# Mutating an antibody Fv against a TonB C-terminal domain-containing protein

The target is a TonB C-terminal domain-containing protein from Chromobacteriaceae.

Target sequence: MRKTKWLAGLLAAGMAAGAVAAGCSHQEAPDYPLKALRDEVGGVVKVMFQTRADGTVAGIQSADWRQIPPQYRSGFRYEINKALREYRCTPGASLTQEFAFRMEEE

Starting Fv, numbered sequentially along each chain: VH: QVQLVQSGAEVKKPGASVKVSCKAFGYTFTSYDMHWVRQAPGQGLEWVGWIIPISGLTNYAQKFQGRVTMTRDTSISTAYMELSRLRSDDTAVYYCARLAPRKYAADIWGQGTMVTVSS VL: DIQMTQSPSSVSASVGDRVTIACRASESIYDRLNWYQQRPGKAPQLLIYAASNLQSGVPSRFSGSGSGTDFTLTINSLQPEDFATYYCQQDGGFQLTFGGGTKLEIK

Structure prediction before any mutation:
Amino acid sequence: MRKTKWLAGLLAAGMAAGAVAAGCSHQEAPDYPLKALRDEVGGVVKVMFQTRADGTVAGIQSADWRQIPPQYRSGFRYEINKALREYRCTPGASLTQEFAFRMEEE
Amino acid sequence: QVQLVQSGAEVKKPGASVKVSCKAFGYTFTSYDMHWVRQAPGQGLEWVGWIIPISGLTNYAQKFQGRVTMTRDTSISTAYMELSRLRSDDTAVYYCARLAPRKYAADIWGQGTMVTVSS
Amino acid sequence: DIQMTQSPSSVSASVGDRVTIACRASESIYDRLNWYQQRPGKAPQLLIYAASNLQSGVPSRFSGSGSGTDFTLTINSLQPEDFATYYCQQDGGFQLTFGGGTKLEIK
Repeated sequence: MRKTKWLAGLLAAGMAAGAVAAGCSHQEAPDYPLKALRDEVGGVVKVMFQTRADGTVAGIQSADWRQIPPQYRSGFRYEINKALREYRCTPGASLTQEFAFRMEEE
Repeated sequence: QVQLVQSGAEVKKPGASVKVSCKAFGYTFTSYDMHWVRQAPGQGLEWVGWIIPISGLTNYAQKFQGRVTMTRDTSISTAYMELSRLRSDDTAVYYCARLAPRKYAADIWGQGTMVTVSS
Repeated sequence: DIQMTQSPSSVSASVGDRVTIACRASESIYDRLNWYQQRPGKAPQLLIYAASNLQSGVPSRFSGSGSGTDFTLTINSLQPEDFATYYCQQDGGFQLTFGGGTKLEIK
């Protein structure tokens, strides 16, 4: 599942199907948390979330953290939650998004 | 007029279950999330969980996982919260509250249902 | 879970006073902070949403401010009906948590 290294926010959820994440008409890449960026911390977060009648995110069912140490997770959670608030998706659905955080280096 | 009307007070023994109803009036029931919040006597507000009426999907506070079940009947615009294996510290007023989607805030509350758990 | 700390837990004030109530989140919730008023024996009522937006029908003497972790509710020129308990509530983490409440009592 190691996909694009340029996309610091979105990984694979729509790309594995060759499309934008199924069920979302709008998605937003989270910003890289400043502390994590400074400390060169990255990884992948797989989030299952639920949408309400107007297609906005109502809540997060679960999150699976890979390679991100616990002490950095609050910063990533903040940026992911901020991005998810801008999502517009299929109403009343349970959807999955992987967020990849990798530093682009020469 | 937009309002939420809850079922009446309940007295239960430890180990029993209670099911509280919340009927919506004056708005499209399936367009708004329904939250449940409780308040023990003399205490603050505690979030129990929510249900998305259009889908039936739920999300519960960790403290209540395994003991709470939230359901709804869209044909009568009614949400339900069932709490099982009751104990004395479940004694509280239980509120239903409608979440305004873009505000992410509970703009309409039910009158509350007192649930008393005593031997 | 994101913990919400309200202060003070109670405050005594007189009609006409200006009161400020504080709410602090254990981690940043940007502007995802709501304020509720609960009069004795009544259900809570929404006052402020998204830190600073006044709910319809709420008097303009109420205002909210803050972002990130630190938020305040301000009540200018207290009225007799304002003596109640006030709760902050966050949804920045999509699981709601309430502050412990601030009881506003008449002096």

Every structure and binding outcome described here is a computed prediction rather than a measurement.

## 1. Light D91W

Light D91W, in CDR-L3, ranks far worse than the starting design, which remains the baseline. Light Asp91 forms a salt bridge and a backbone hydrogen bond with Arg85 on a target helix. The mutant cannot be placed reliably on the target, so its contacts are unknown. Tryptophan removes the negative charge, and its large ring may simply not fit here.

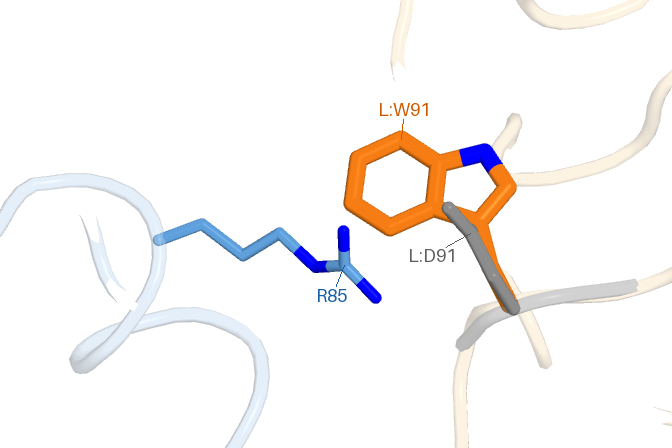
Light D91W laid onto the earlier pose near target Arg85, with the old side chain gray, the new one orange and the target residue blue. The close-ups each come from a single predicted structure, whose polar contacts are dashed; the text goes by what most predictions agree on, which may be fewer bonds.

## 2. Heavy L57G

Heavy L57G leaves the ranking essentially unchanged and is not kept. In CDR-H2, heavy Leu57 lies against target strand residues Gln50, Ala93 and Ser94, whereas glycine only grazes Gln50. Heavy Thr58 also loses its backbone hydrogen bond to target Gln50. New contacts from heavy Trp50, Ile52 and Ile54 may offset these losses.

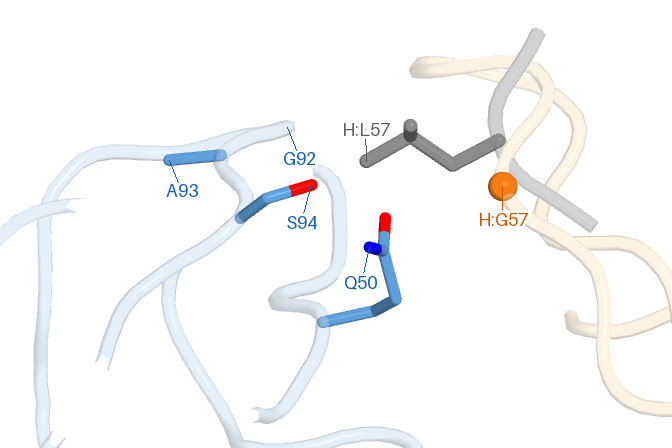
Heavy L57G with target Gln50, Gly92, Ala93 and Ser94.

## 3. Light G93L

Light G93L is predicted to improve binding, and this mutant becomes the baseline. The CDR-L3 glycine hardly reaches target Asn81. Leucine spans target Val57, Gly59 and Ile60 and the helical residues Asn81, Leu84 and Arg85, while its backbone hydrogen-bonds to that of Ile60.

Its neighbours adjust: light Phe94 trades target Val57 and Gly59 for Arg77, and light Gly92 loses its hydrogen bond to target Asn81. The likely benefit is that a branched, nonpolar side chain fills the space between strand and helix while the backbone pairs with the strand.

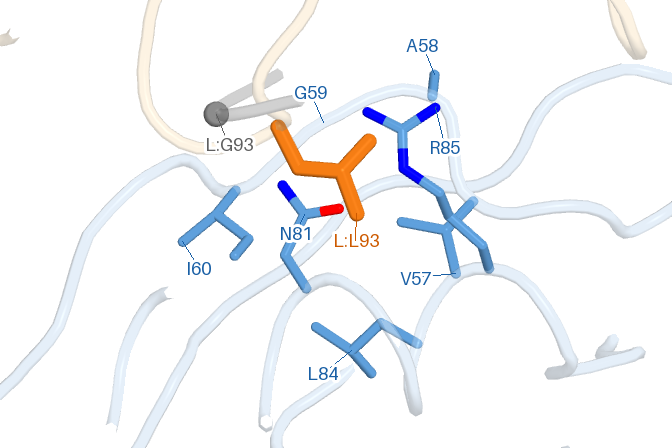
Light G93L with target Val57, Ala58, Gly59, Ile60, Asn81, Leu84 and Arg85.

## 4. Heavy I52L, R102N and Y104T; light D91S

Together, heavy I52L, R102N and Y104T and light D91S rank better, and all four are carried forward. Heavy Leu52 keeps the isoleucine's contact with target Ala58 but not those with Gln50 and Arg52. Heavy R102N removes a positive charge near target Arg88. Heavy Y104T gives up contacts with target Arg52 and Arg85 and a hydrogen bond to the Val57 backbone, while light D91S gives up both bonds to Arg85.

None of these last three replacements touches the target consistently, but light Leu93 gains a backbone hydrogen bond to target Asn81. That bond and reduced repulsion may outweigh the losses, though no single mutation can take the credit. The light Asp91 salt bridge is dispensable in this setting, which points to bulk as the trouble in mutant 1.

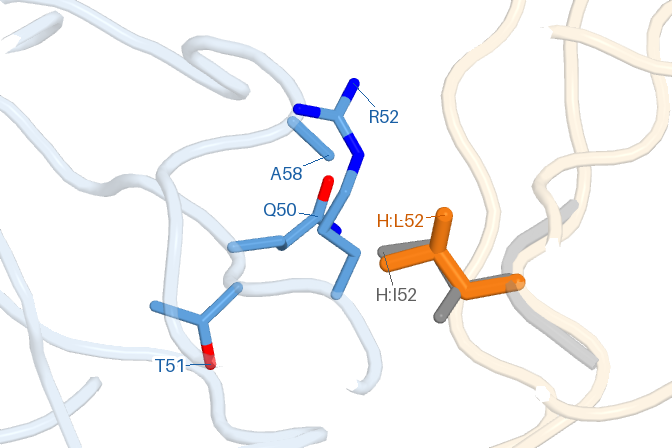
Heavy I52L with target Gln50, Thr51, Arg52 and Ala58.

## 5. Heavy L99E

Heavy L99E, in CDR-H3, is predicted to impair binding severely and is dropped. The leucine only brushes target Arg52, whereas glutamate forms a salt bridge with it, so the contacts do not explain the result. One possibility is that stripping water from a partly buried carboxylate costs more than the bridge returns.

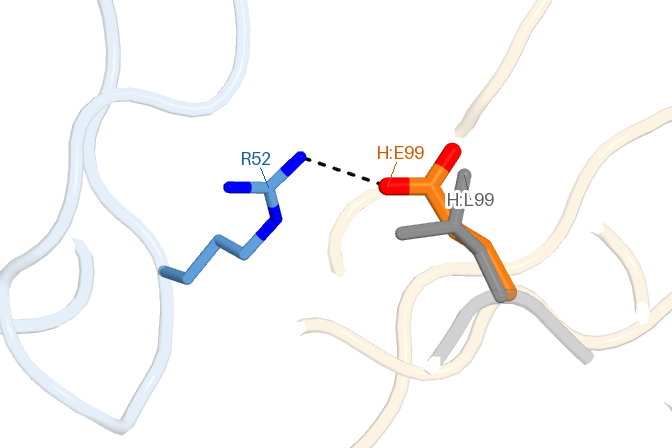
Heavy L99E with target Arg52.

## 6. Light G92D

With light G92D the design ranks worse, so glycine stays. Light Gly92 makes slight contact with target Asn81. Aspartate skims both Asn81 and Arg85 without forming a salt bridge, and heavy Leu57 loses contact with target Ala93. An unpaired charge, or the loss of glycine's backbone freedom beside light Leu93, may be responsible.

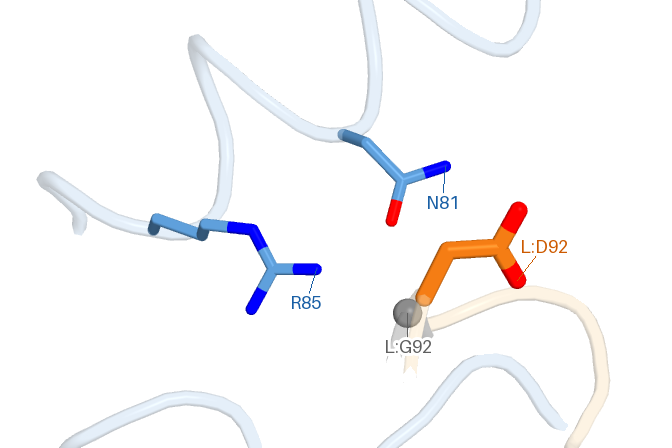
Light G92D with target Asn81 and Arg85.

## 7. Heavy S55H and N59T; light I29V and F94Y

The mutant combining heavy S55H and N59T with light I29V and F94Y ranks far worse and is discarded. No trustworthy complex emerges. In the baseline, heavy Ser55 meets target Gly92, heavy Asn59 hydrogen-bonds to the target Ile60 backbone, and light Ile29 just reaches target Tyr78. Light Phe94 sits against target Ile60, Arg77, Ile80 and Asn81. Threonine may be too short to keep the hydrogen bond, or tyrosine's hydroxyl may sit poorly near the isoleucines, but neither is tested alone.

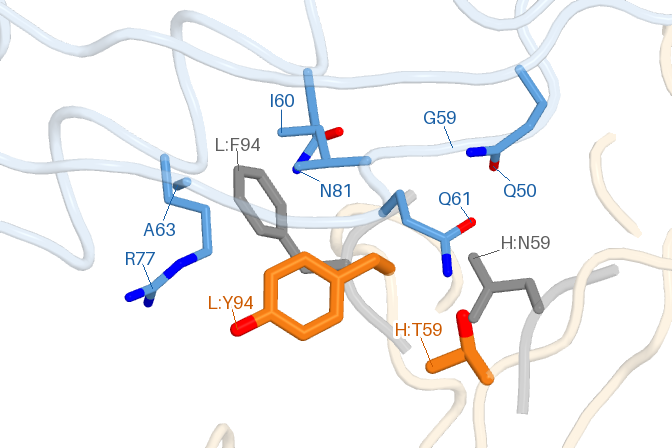
Light F94Y and heavy N59T with target Gln50, Gly59, Ile60, Gln61, Ala63, Arg77 and Asn81.

## 8. Light L93G

The reversion light L93G ranks worse, and leucine is retained. Glycine keeps only a faint contact with target Asn81, losing the packing across strand and helix and the backbone hydrogen bonds to target Ile60 and Asn81. Glycine has the same backbone groups, so the leucine side chain probably helps hold them in position.

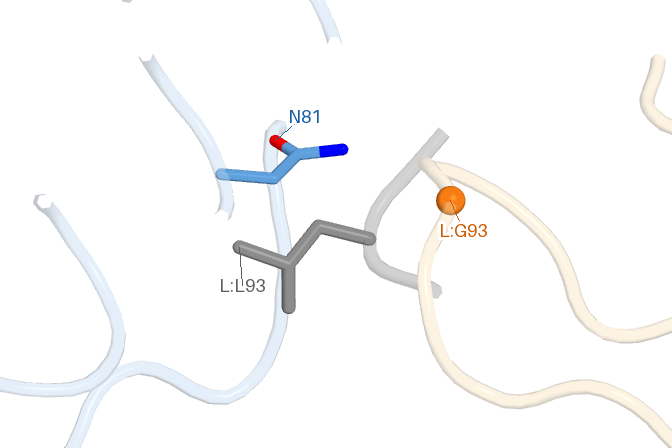
Light L93G near target Asn81, with the old binder laid onto the new pose.

## 9. Heavy L52I and L99E; light L93G and L96W

Heavy L52I and L99E with light L93G and L96W are predicted to impair binding greatly, leaving the baseline unchanged. The modelled arrangement is too uncertain to interpret. Heavy L99E and light L93G are each unfavourable alone and plausibly contribute. Heavy Leu52 contacts target Ala58 in the baseline and light Leu96 has no persistent target partner, but the effects of replacing them cannot be separated out.

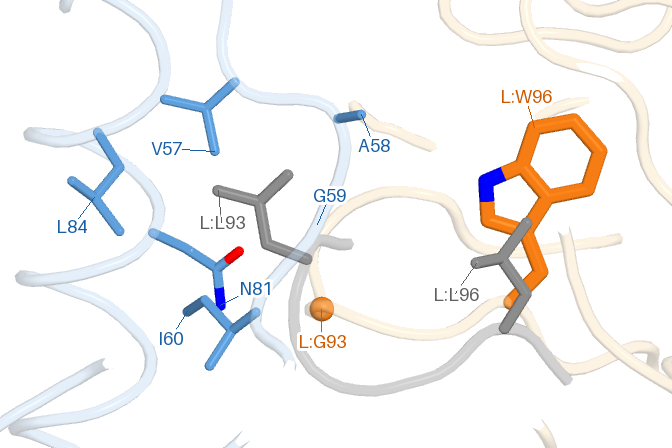
Light L93G and L96W laid onto the earlier pose, with target Val57, Ala58, Gly59, Ile60, Asn81 and Leu84.

## 10. Heavy W50Y

Heavy W50Y ranks better and joins the baseline. The CDR-H2 tryptophan rests against target Gln50 and Ala58. Tyrosine lies against Ala58 and Gly59 and hydrogen-bonds to both Gln50 and the Gly59 backbone. Small residues leave a strand's backbone accessible, so this patch seems to suit a flat ring tipped with a hydroxyl, which can both donate and accept hydrogen bonds.

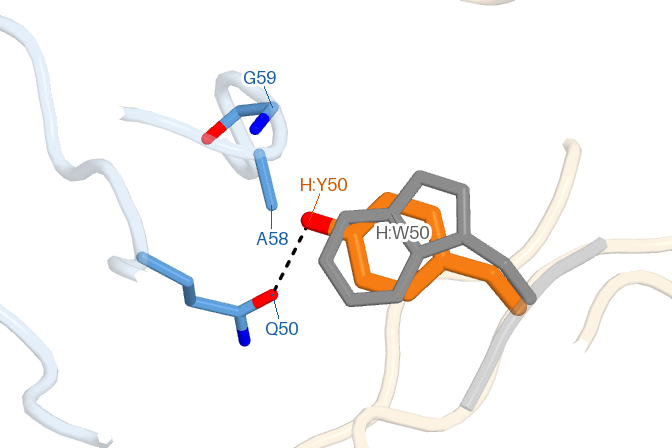
Heavy W50Y with target Gln50, Ala58 and Gly59.

## 11. Heavy Y50W, L99E and N102K; light L93G

Combining heavy Y50W, L99E and N102K with light L93G gives a mutant that ranks far worse and is not kept. Its position on the target is unresolved. It removes the hydrogen-bonding hydroxyl of heavy Tyr50 and the bridging side chain of light Leu93, and it adds the unfavourable glutamate. Heavy Asn102 has no stable target contact, and lysine there might restore repulsion with target Arg88, although that is conjecture.

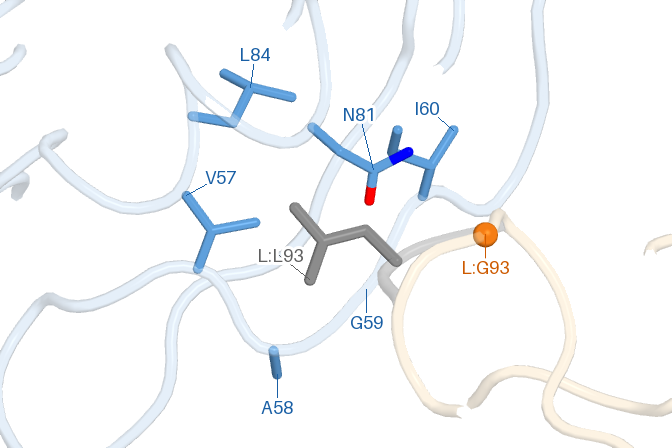
Light L93G laid onto the earlier pose, with target Val57, Ala58, Gly59, Ile60, Asn81 and Leu84.

## 12. Heavy I54L and L57G; light R32E and L93G

Heavy I54L and L57G plus light R32E and L93G rank far worse, so the baseline stands. Some local changes look attractive. Light Glu32 replaces a like-charge pairing with a salt bridge to target Arg85 and contacts Tyr78, while heavy Leu54 reaches beyond target Ala53 to Pro91 and Gly92.

However, both glycines lose nearly all the leucines' contacts, the binder shifts, and heavy Tyr50 loses its hydrogen bonds. The new contacts apparently cannot make up for this disruption.

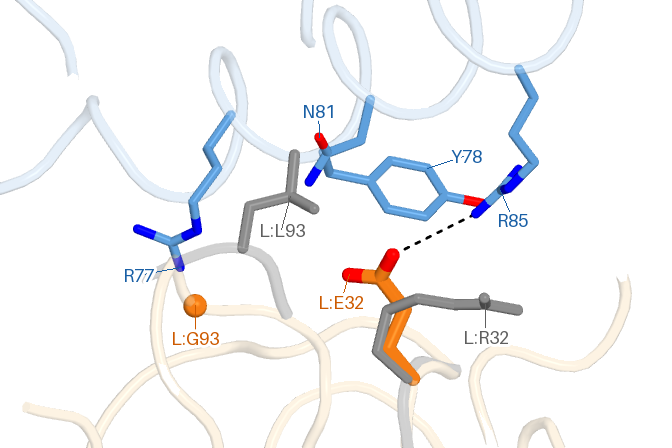
Light L93G and R32E near target Arg77, Tyr78, Asn81 and Arg85, with the old binder laid onto the new pose.

## 13. Heavy D33Q

Heavy D33Q, in CDR-H1, is predicted to impair binding sharply and is rejected. Heavy Asp33 lies against target Arg52 and forms a salt bridge with it. Glutamine is longer and neutral, and the mutant yields no dependable binding geometry. Because this is a single mutation, it suggests that a short acidic side chain here anchors the interface.

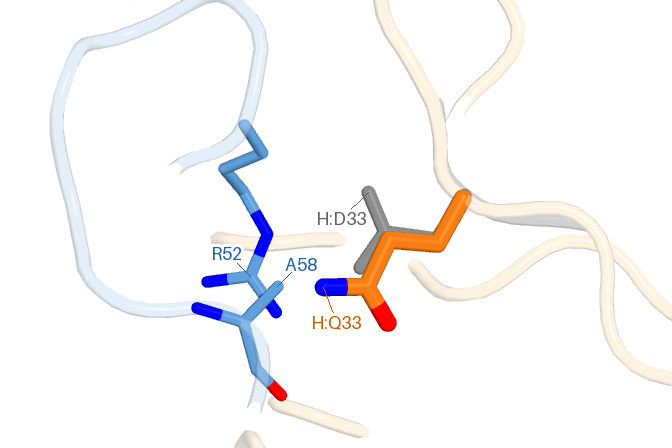
Heavy D33Q laid onto the earlier pose, with target Arg52 and Ala58.

## 14. Heavy Y50L

Heavy Y50L ranks far worse, so tyrosine stays. Leucine makes only marginal contact with target Gln50, losing the hydrogen bonds and the packing against target Ala58 and Gly59. Hydrophobicity alone seems insufficient: tryptophan covers this patch, tyrosine covers it and adds polar bonds, and leucine does neither.

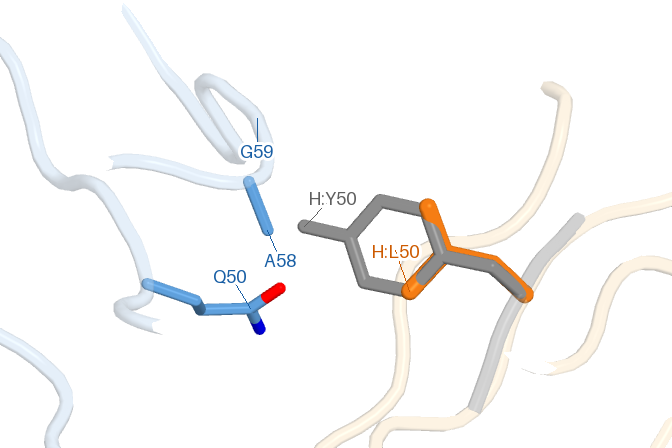
Heavy Y50L with target Gln50, Ala58 and Gly59.

## 15. Heavy Y50W; light Y30F, R32K and L93G

When heavy Y50W accompanies light Y30F, R32K and L93G, the design ranks far worse and is set aside. In CDR-L1, light Phe30 keeps the contact with target Tyr78 and adds Lys82 and Arg85, while light Lys32 largely withdraws from Arg85. Light Gly92 gains a backbone hydrogen bond to that arginine. Against this, heavy Trp50 lacks tyrosine's hydrogen bonds and light Gly93 scarcely meets the target. These reversions probably dominate, leaving the CDR-L1 mutations' own effects unknown.

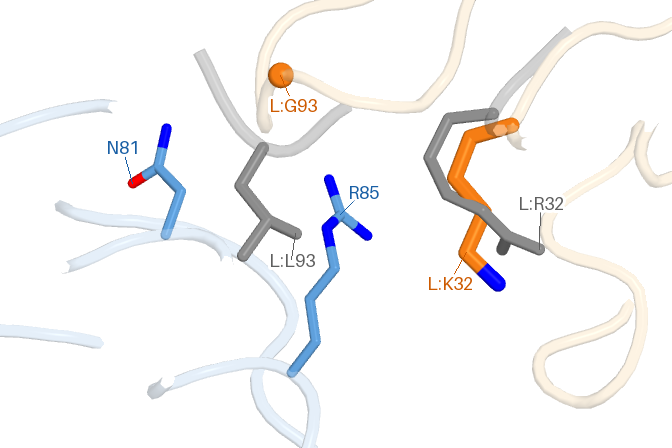
Light L93G and R32K near target Asn81 and Arg85, with the old binder laid onto the new pose.

## 16. Heavy I54S, N59S and P101Y; light G92L

Heavy I54S, N59S and P101Y with light G92L are predicted to impair binding greatly, and none is adopted. Heavy Ser54 loses most of the contact with target Ala53, and heavy Ser59 hydrogen-bonds to target Gln61 instead of the Ile60 backbone. Heavy Tyr101 meets target Arg52 as proline does, while light Leu92 contacts target Tyr78 rather than grazing Asn81. Heavy Leu57 and light Ser28 and Arg32 also lose packing. The penalty may reflect these scattered losses and cannot be assigned to one mutation.

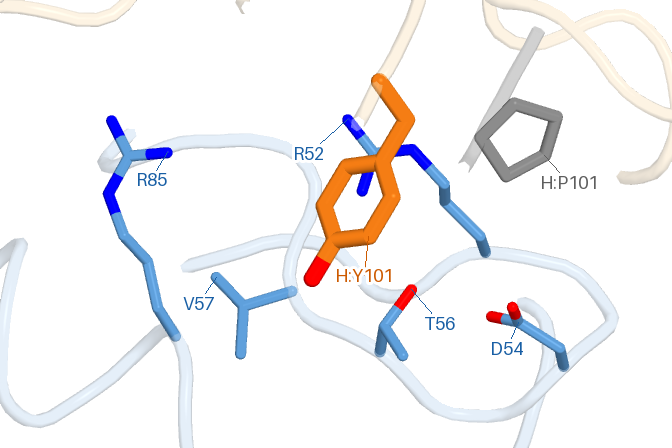
Heavy P101Y with target Arg52, Asp54, Thr56, Val57 and Arg85.

## 17. Light L93G

Light L93G, now made in the baseline carrying heavy Tyr50, ranks far worse and is not retained. Leucine's packing and backbone hydrogen bonds give way to glancing contacts with target Arg77 and Asn81, and light Phe94 loses target Ile80. Light Gly92 regains a backbone hydrogen bond to target Asn81, but this appears a poor substitute for filling the space between strand and helix.

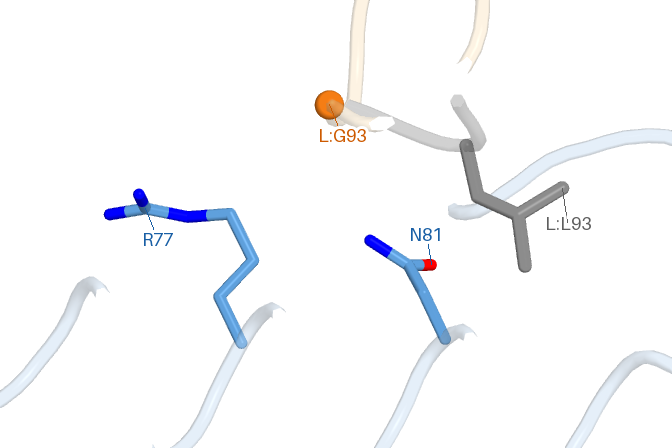
Light L93G near target Arg77 and Asn81, with the old binder laid onto the new pose.

## What the predictions favor

The best design is mutant 10, which ranks far better than the start and has a confidently predicted interface. It carries heavy W50Y, I52L, R102N and Y104T and light D91S and G93L.

Final sequence: VH: QVQLVQSGAEVKKPGASVKVSCKAFGYTFTSYDMHWVRQAPGQGLEWVGYILPISGLTNYAQKFQGRVTMTRDTSISTAYMELSRLRSDDTAVYYCARLAPNKTAADIWGQGTMVTVSS VL: DIQMTQSPSSVSASVGDRVTIACRASESIYDRLNWYQQRPGKAPQLLIYAASNLQSGVPSRFSGSGSGTDFTLTINSLQPEDFATYYCQQSGLFQLTFGGGTKLEIK

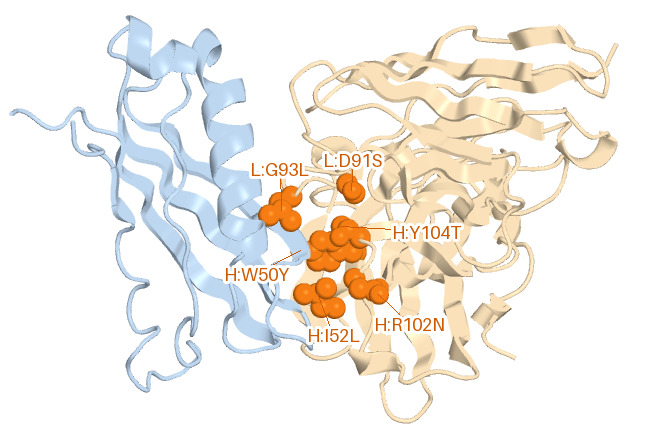
The final complex, with the target pale blue, the binder pale orange and side chains that differ from the start as orange spheres.

Single mutations give the clearest support to three positions. The predictions favor a nonpolar leucine at light 93, bridging the target's Ile60 strand and Asn81 helix. At heavy 50 they favor tyrosine, whose ring and hydroxyl engage target Gln50, Ala58 and Gly59. At heavy 33 they favor aspartate, paired with target Arg52. The amide of heavy Asn59 and the ring of light Phe94 also appear worth keeping, though both are changed only in combinations.

The predictions disfavor tryptophan at light 91, aspartate at light 92, glycine at light 93, glutamine at heavy 33, leucine at heavy 50 and glutamate at heavy 99. Although this surface is rich in arginine, no mutant that adds an acid ranks better. The favored binder keeps the heavy Asp33 salt bridge and otherwise relies largely on close packing and hydrogen bonds to the target's strand backbone.